# Changing a minibinder against an AlpA family regulator

A tyrosine stood on a helix of the target, an AlpA family transcriptional regulator from Bradyrhizobium, offering a broad aromatic ring among charged and polar neighbours. The binder was an 86-residue miniprotein. Its structures and binding outcomes were all computed, and none was measured.

Target sequence, possibly a single domain: MSIVFLRLPAVKERTGLKETTIYKGIAERTFPPSIPLTERCVGWREDQIVAWCEAKAEGRAIRFDAPAPAKRKRLRA

Starting binder: QLEDALDSPDNKIILKGFLIANGYSEPYPHYGYYDPTDSPEQQAAREAANRIADRFLKENDGDVDALVNKKEERRAAIRAMRIIDQ

Here is the predicted structure of the unmutated complex.
Amino acid sequence: MSIVFLRLPAVKERTGLKETTIYKGIAERTFPPSIPLTERCVGWREDQIVAWCEAKAEGRAIRFDAPAPAKRKRLRA
Amino acid sequence: QLEDALDSPDNKIILKGFLIANGYSEPYPHYGYYDPTDSPEQQAAREAANRIADRFLKENDGDVDALVNKKEERRAAIRAMRIIDQ
Repeated sequence: MSIVFLRLPAVKERTGLKETTIYKGIAERTFPPSIPLTERCVGWREDQIVAWCEAKAEGRAIRFDAPAPAKRKRLRA
Repeated sequence: QLEDALDSPDNKIILKGFLIANGYSEPYPHYGYYDPTDSPEQQAAREAANRIADRFLKENDGDVDALVNKKEERRAAIRAMRIIDQ
């Protein structure tokens, strides 16, 4: 199994970032986006967190795919 | 002052990221992410930020962009998130 999902505490531990810094990066596409695992939880791919850490250690800029669409459809009519 | 810092342009971006990370793109009830390392103060602050977002989005048909632009609600959520970061 080569794909691992990390939850927020593990992401904070691995990156050393405060939670608000992570949120800013997600919105700016400079930090890996969360991925819905169930309707009530999200996770981060470990390989993307590793890639982010490697880019930071090397002083490289890195970009990630856009977060969820800027305007989301409501399910309610 | 502290209140000026709460109106920083970065705080709109931070709030947007919070909403994305906590799944507020969905019409279903959202649960704030539980972090077992939180102090009681941090846990309460996380719950407060999620309550602000949940209440406002229910009252405004889930319009995430409207919440990001509501100054008082944004400030309250950011204040809570700064406690989470402590």

Initially, binder F18, A21 and M81 lay against that tyrosine, target Y23. Each trial changed the incumbent, the best design so far, and was compared with it.

## Trial 1: I20->E and P29->M

The predicted effect of I20->E with P29->M was an improvement in binding. On binder helix 2, I20 had rested against target I26. In a shifted pose, the glutamate formed a salt bridge with target R29 and touched P67, while binder Y31 reached target E39. Loop position 29 made no steady contact either way. The charge pairing was a plausible cause, though it was not isolated. Both changes were kept.

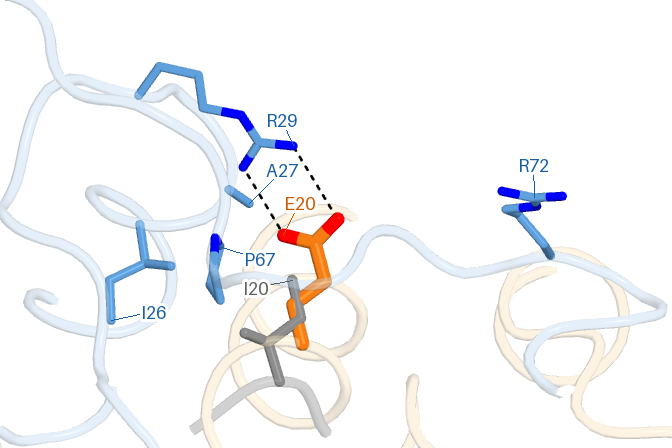
I20->E with target I26, R29 and P67, showing the old side chain in gray, the new in orange and target residues in blue. Throughout, dashed lines are the polar contacts of just the one model drawn; the text follows the consensus of the predictions, so the two can differ.

## Trial 2: I14->R and Y28->D

The I14->R, Y28->D form was predicted to grip far less tightly. On helix 2, I14 had touched target T20 and K24, whereas loop residue Y28 had no steady partner. Arginine may have been too long or repelled by the lysine, but the variant could not be placed reliably. Neither change was kept.

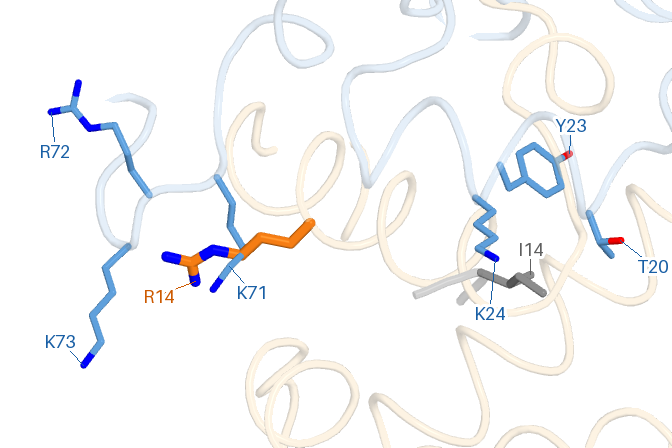
I14->R, overlaid on the earlier pose, with target T20, Y23 and K24.

## Trial 3: R46->V and V64->G

With R46->V and V64->G, predicted affinity fell sharply. On helix 3, R46 had paired with target E19, despite the like charge of target K12 nearby. Valine could not form that bridge, and glycine at the noncontacting position 64 may have loosened helix 4. No dependable pose emerged, and the incumbent stayed.

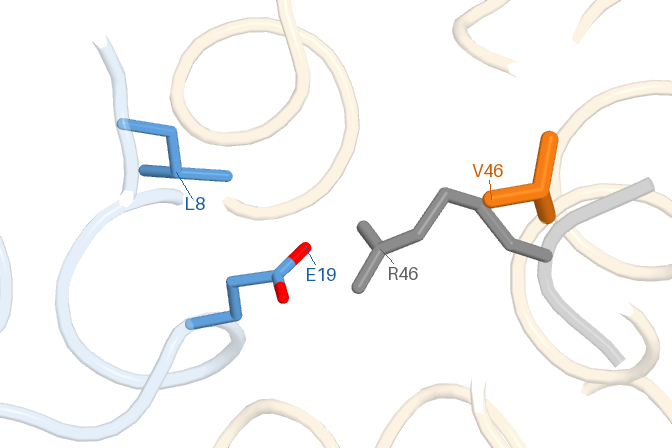
R46->V, overlaid on the earlier pose, with target L8 and E19.

## Trial 4: S25->I and D35->I

S25->I with D35->I was a large predicted loss for binding. Both lay in loops, where S25 had grazed target P69 and A70, and D35 had touched target P9 and bridged to K12. Isoleucine removed the charge that bridge required, a possible reason the variant's placement was uncertain. The pair was dropped.

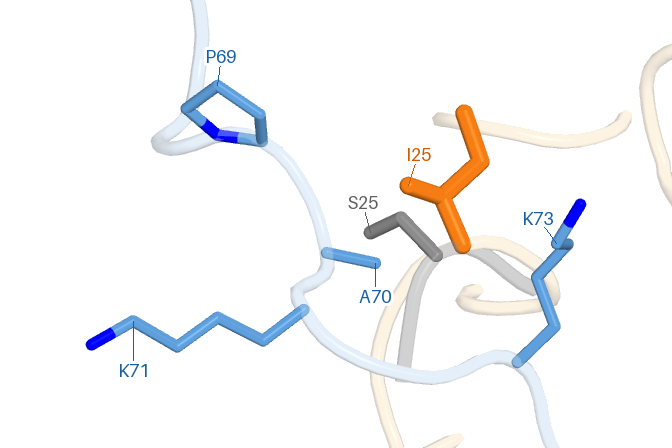
S25->I with target P69, A70 and K71.

## Trial 5: I13->E and D61->S

Per the model, I13->E with D61->S probably impaired recognition severely. On helix 2, I13 had lain against target K24 and E28, while loop residue D61 had no steady contact in this incumbent. Target E28 may have repelled the glutamate, although no reliable pose was available to check. Both were discarded.

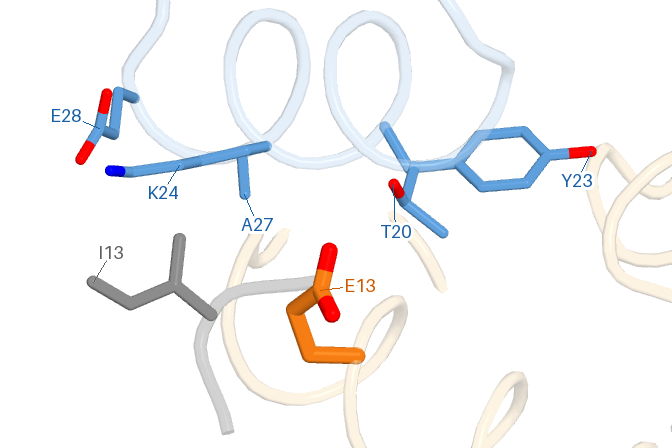
I13->E, overlaid on the earlier pose, with target K24, A27 and E28.

## Trial 6: P27->F and D61->Y

The computed effect of P27->F with D61->Y was a large reduction in binding, and neither was kept. Loop residue P27 had only brushed target L75, and D61 had no steady partner, so the contacts did not explain it. The variant's pose was unresolved.

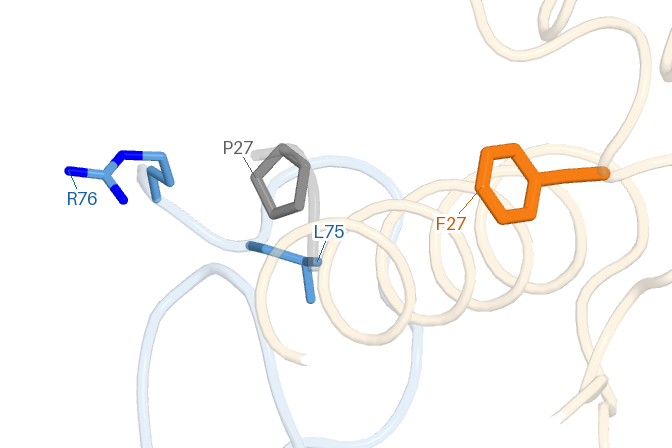
P27->F, overlaid on the earlier pose, with target L75 and R76.

## Trial 7: E26->Y and N50->Y

The E26->Y, N50->Y form was predicted to grip more tightly. Loop residue E26 had skimmed target L75, but tyrosine settled against target R72, a pairing that suits an aromatic ring. On helix 3, position 50 went from no steady contact to grazing target Y23. The pose shifted, bringing binder Y24 onto target P36 and binder S25 onto target R40, while binder Y31 left target E39. The gain may have come from this reseating. Both changes were carried forward.

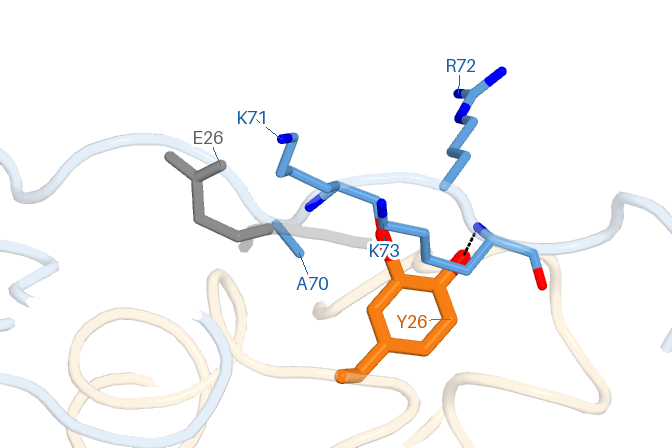
E26->Y, with the old binder overlaid on the new pose, beside target K71, R72 and K73.

## Trial 8: I13->A and R55->A

With I13->A and R55->A, predicted affinity roughly matched the incumbent's. Alanine traded I13's contact with target K24 and E28 for light touches there and at Y23 and A27. Binder K16 reached target A27, and binder D10 neared the like-charged target E28. Position 55, on helix 3, had no steady contact either way. Bulk at 13 seemed dispensable, but the incumbent stayed.

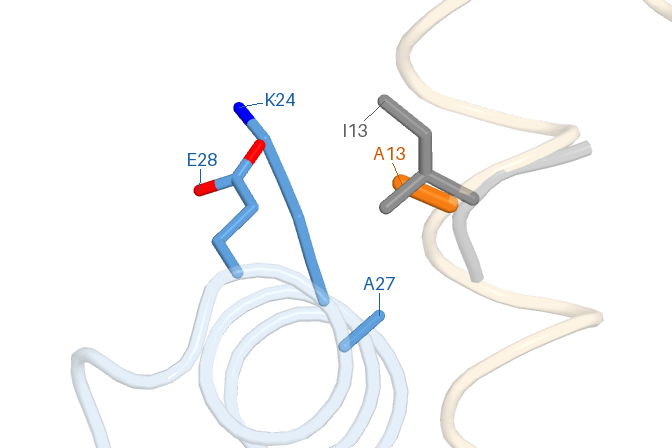
I13->A with target K24, A27 and E28.

## Trial 9: F18->I and P27->G

F18->I with P27->G was a heavy predicted loss. On helix 2, isoleucine still met target Y23, though without an aromatic ring, and glycine gave up P27's contact with target K73. The pose moved: binder A21 gained target I26, but binder Y24, S25 and I84 lost target P36, R40 and E19, respectively. Either the missing ring or a looser loop could have been responsible. Both were rejected.

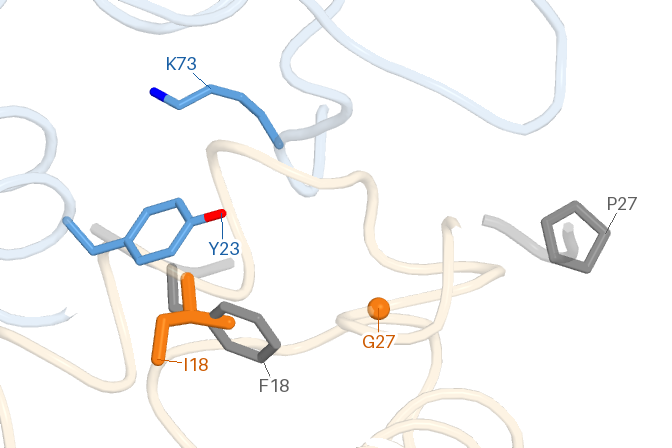
F18->I and P27->G with target Y23 and K73.

## Trial 10: I13->A, I14->A and A49->L

Per the model, I13->A, I14->A and A49->L together probably enhanced recognition. A13 again touched the target helix only lightly, and A14 kept target T20 while releasing K24. Position 49, on helix 3, had no steady contact before or after, and binder I84 lost target E19. Smaller side chains may have eased the fit between the helices, or leucine may have steadied the binder, but the contacts did not settle it. All three were kept.

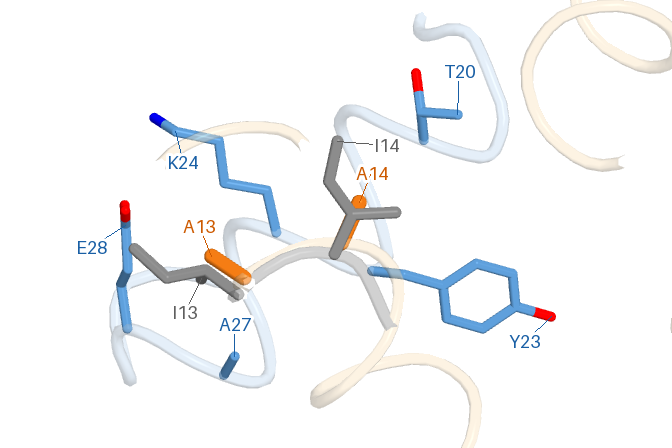
I13->A and I14->A with target T20, K24 and E28.

## Trial 11: D10->S, F18->S and D61->V

The modelled effect of D10->S, F18->S and D61->V was a steep reduction in binding. On helix 2, D10 had bridged to target K24 and F18 had lain against target Y23, while D61 had a backbone hydrogen bond with target R72. The serines removed both a charge and a ring, plausibly explaining why no convincing pose appeared. The incumbent stayed.

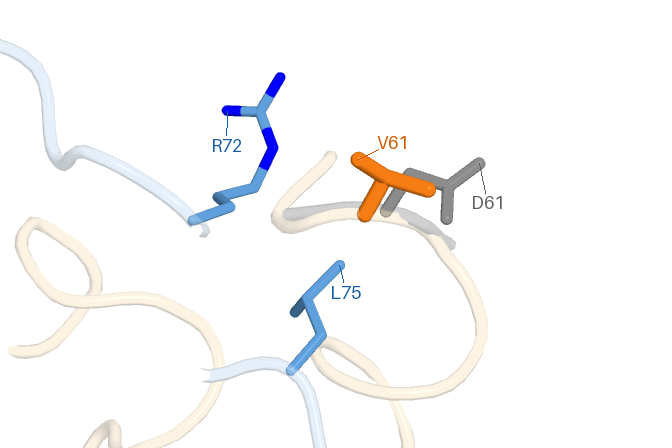
D61->V, overlaid on the earlier pose, with target R72 and L75.

## Trial 12: A21->L and R46->K

The A21->L, R46->K form was expected to grip far less tightly. On helix 2, leucine kept target Y23 and added I26, but lost A21's backbone hydrogen bond with target S34. K46 preserved the bridge to target E19. In the shifted pose, binder I84 regained target E19, but binder E20 lost target R29 and binder Y24 lost target P36. Leucine may have wedged the surfaces apart. Neither change was kept.

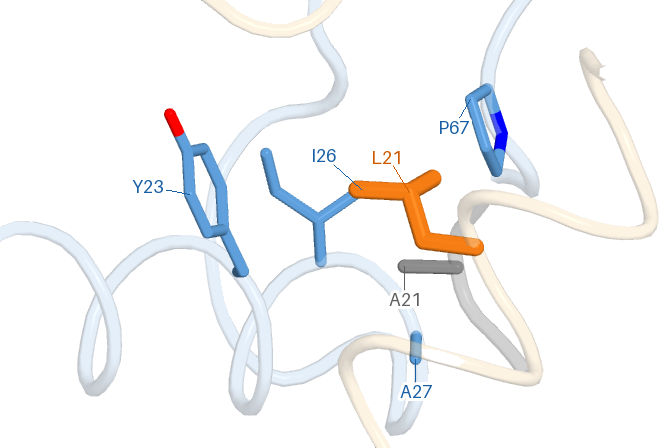
A21->L, with the old binder overlaid on the new pose, beside target Y23, I26 and A27.

## Trial 13: Y24->W and I84->T

With Y24->W and I84->T, computed affinity dropped greatly. Loop residue Y24 had rested on target P36, while I84, on helix 5, had only grazed target E19. Tryptophan may have fitted the proline's surroundings poorly, but the pose was too uncertain to tell. Both were dropped.

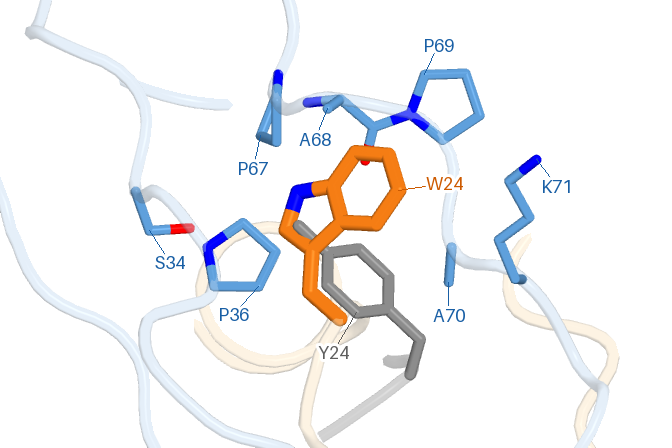
Y24->W, overlaid on the earlier pose, with target S34, P36 and P69.

## Trial 14: G17->F and N22->Y

G17->F with N22->Y was a major predicted loss. On helix 2, G17 had sat lightly against target Y23, I26 and A27, and N22 had hydrogen-bonded to target Y23. Two added rings probably crowded this close approach, though the variant could not be positioned with confidence. The incumbent stayed.

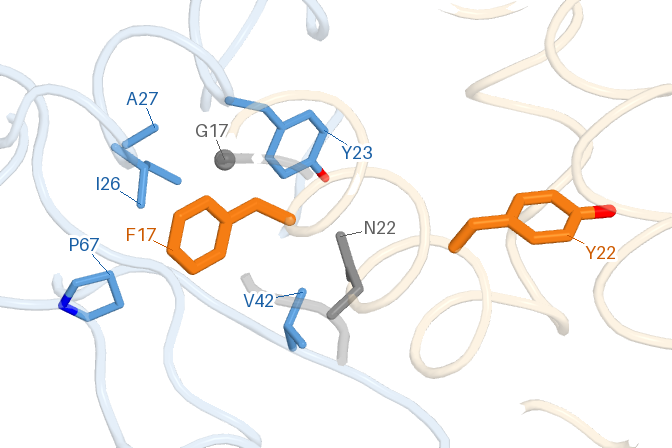
G17->F and N22->Y with target Y23, I26 and A27.

## Trial 15: F18->L and R46->F

Per the model, F18->L with R46->F probably impaired recognition badly. The pair removed the ring that had met target Y23 and the charge that had paired with target E19. Either loss could have left the variant without a trustworthy pose, and neither change was kept.

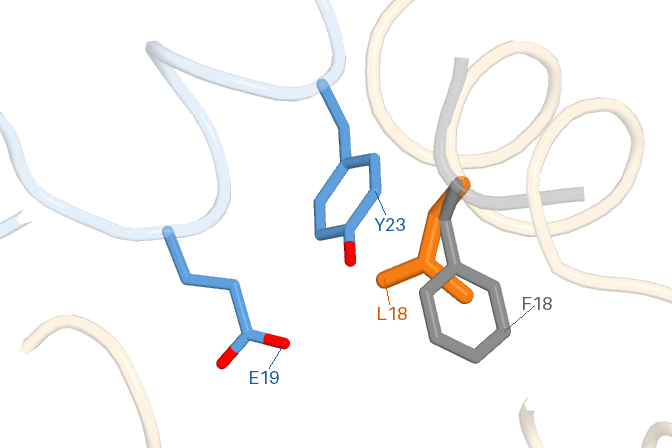
F18->L with target E19 and Y23.

## Trial 16: F18->W, G23->R and D35->E

The predicted effect of F18->W, G23->R and D35->E was a large reduction in binding. Tryptophan still met target Y23, and loop position 23 made fuller contact with target A70. However, E35 merely brushed target P9 and lost the bridge to K12, suggesting that length mattered as well as charge. Binder D85 also lost its backbone hydrogen bond with target K18. All three were discarded.

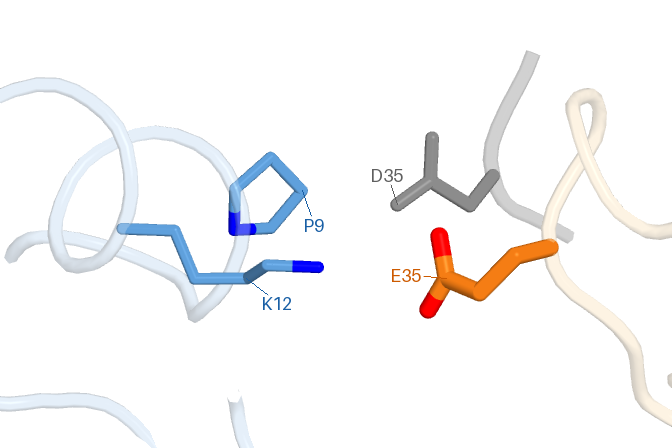
D35->E with target P9 and K12.

## Trial 17: Y24->V and M81->L

The Y24->V, M81->L form was predicted to grip less tightly. Valine retained target P36 and added R72, and on helix 5 leucine retained methionine's partners, target T20 and Y23. Binder D85 again lost its backbone bond with target K18. The new shapes may have fitted less well despite similar contacts. The incumbent stayed.

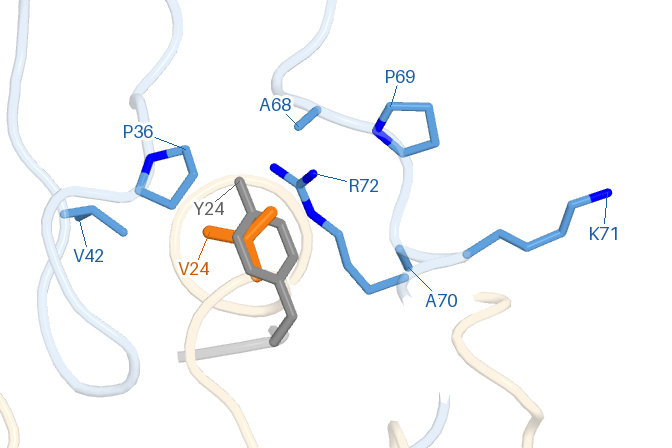
Y24->V with target P36, V42 and R72.

## Trial 18: A13->M and G17->I

With A13->M and G17->I, predicted affinity decreased sharply. Both small residues had lightly touched the target helix around Y23 and A27. Larger side chains probably lacked room, although no reliable pose confirmed this. Both were rejected.

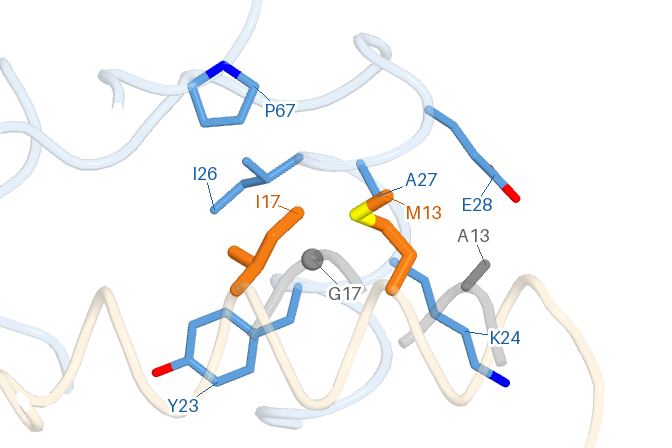
G17->I and A13->M with target Y23, I26, A27 and E28.

## The final design

The best design came from trial 10 and carried I13->A, I14->A, I20->E, E26->Y, P29->M, A49->L and N50->Y. Its predicted binding was far better than the starting binder's, and its modelled interface was confident.

Final binder: QLEDALDSPDNKAALKGFLEANGYSYPYMHYGYYDPTDSPEQQAAREALYRIADRFLKENDGDVDALVNKKEERRAAIRAMRIIDQ

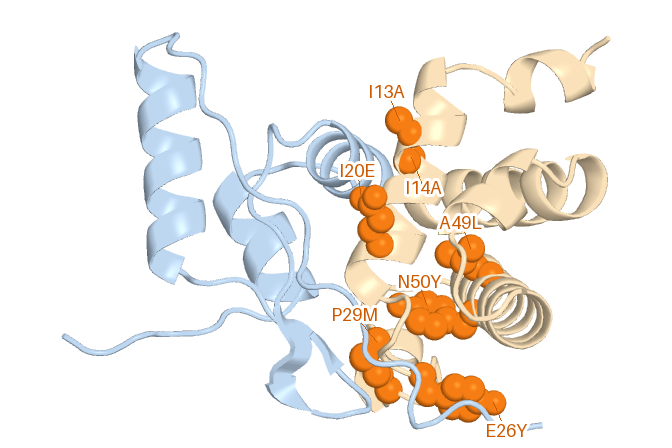
The final complex, with the target pale blue, the binder pale orange and side chains differing from the start as orange spheres.

## What this target wants

The predictions favored surrounding target Y23 with binder F18, A21 and M81, plus a hydrogen bond from N22. Every replacement of F18 came in a far poorer variant. Along the same face of helix 2, they favored alanine at 13, 14 and 21 and glycine at 17, where extra bulk was best avoided.

Around this centre, they favored matched charges: binder D10 with target K24, E20 with R29, D35 with K12 and R46 with E19. Binder D85 supplied hydrogen bonds around target K18, E19 and T20. In the loop, they favored tyrosine at 24 against target P36 and serine at 25 against target R40.

Variants that removed those charges, replaced P27 or made even conservative swaps such as D35->E were predicted to bind much more weakly. Because every trial combined changes, each of these preferences remained an inference.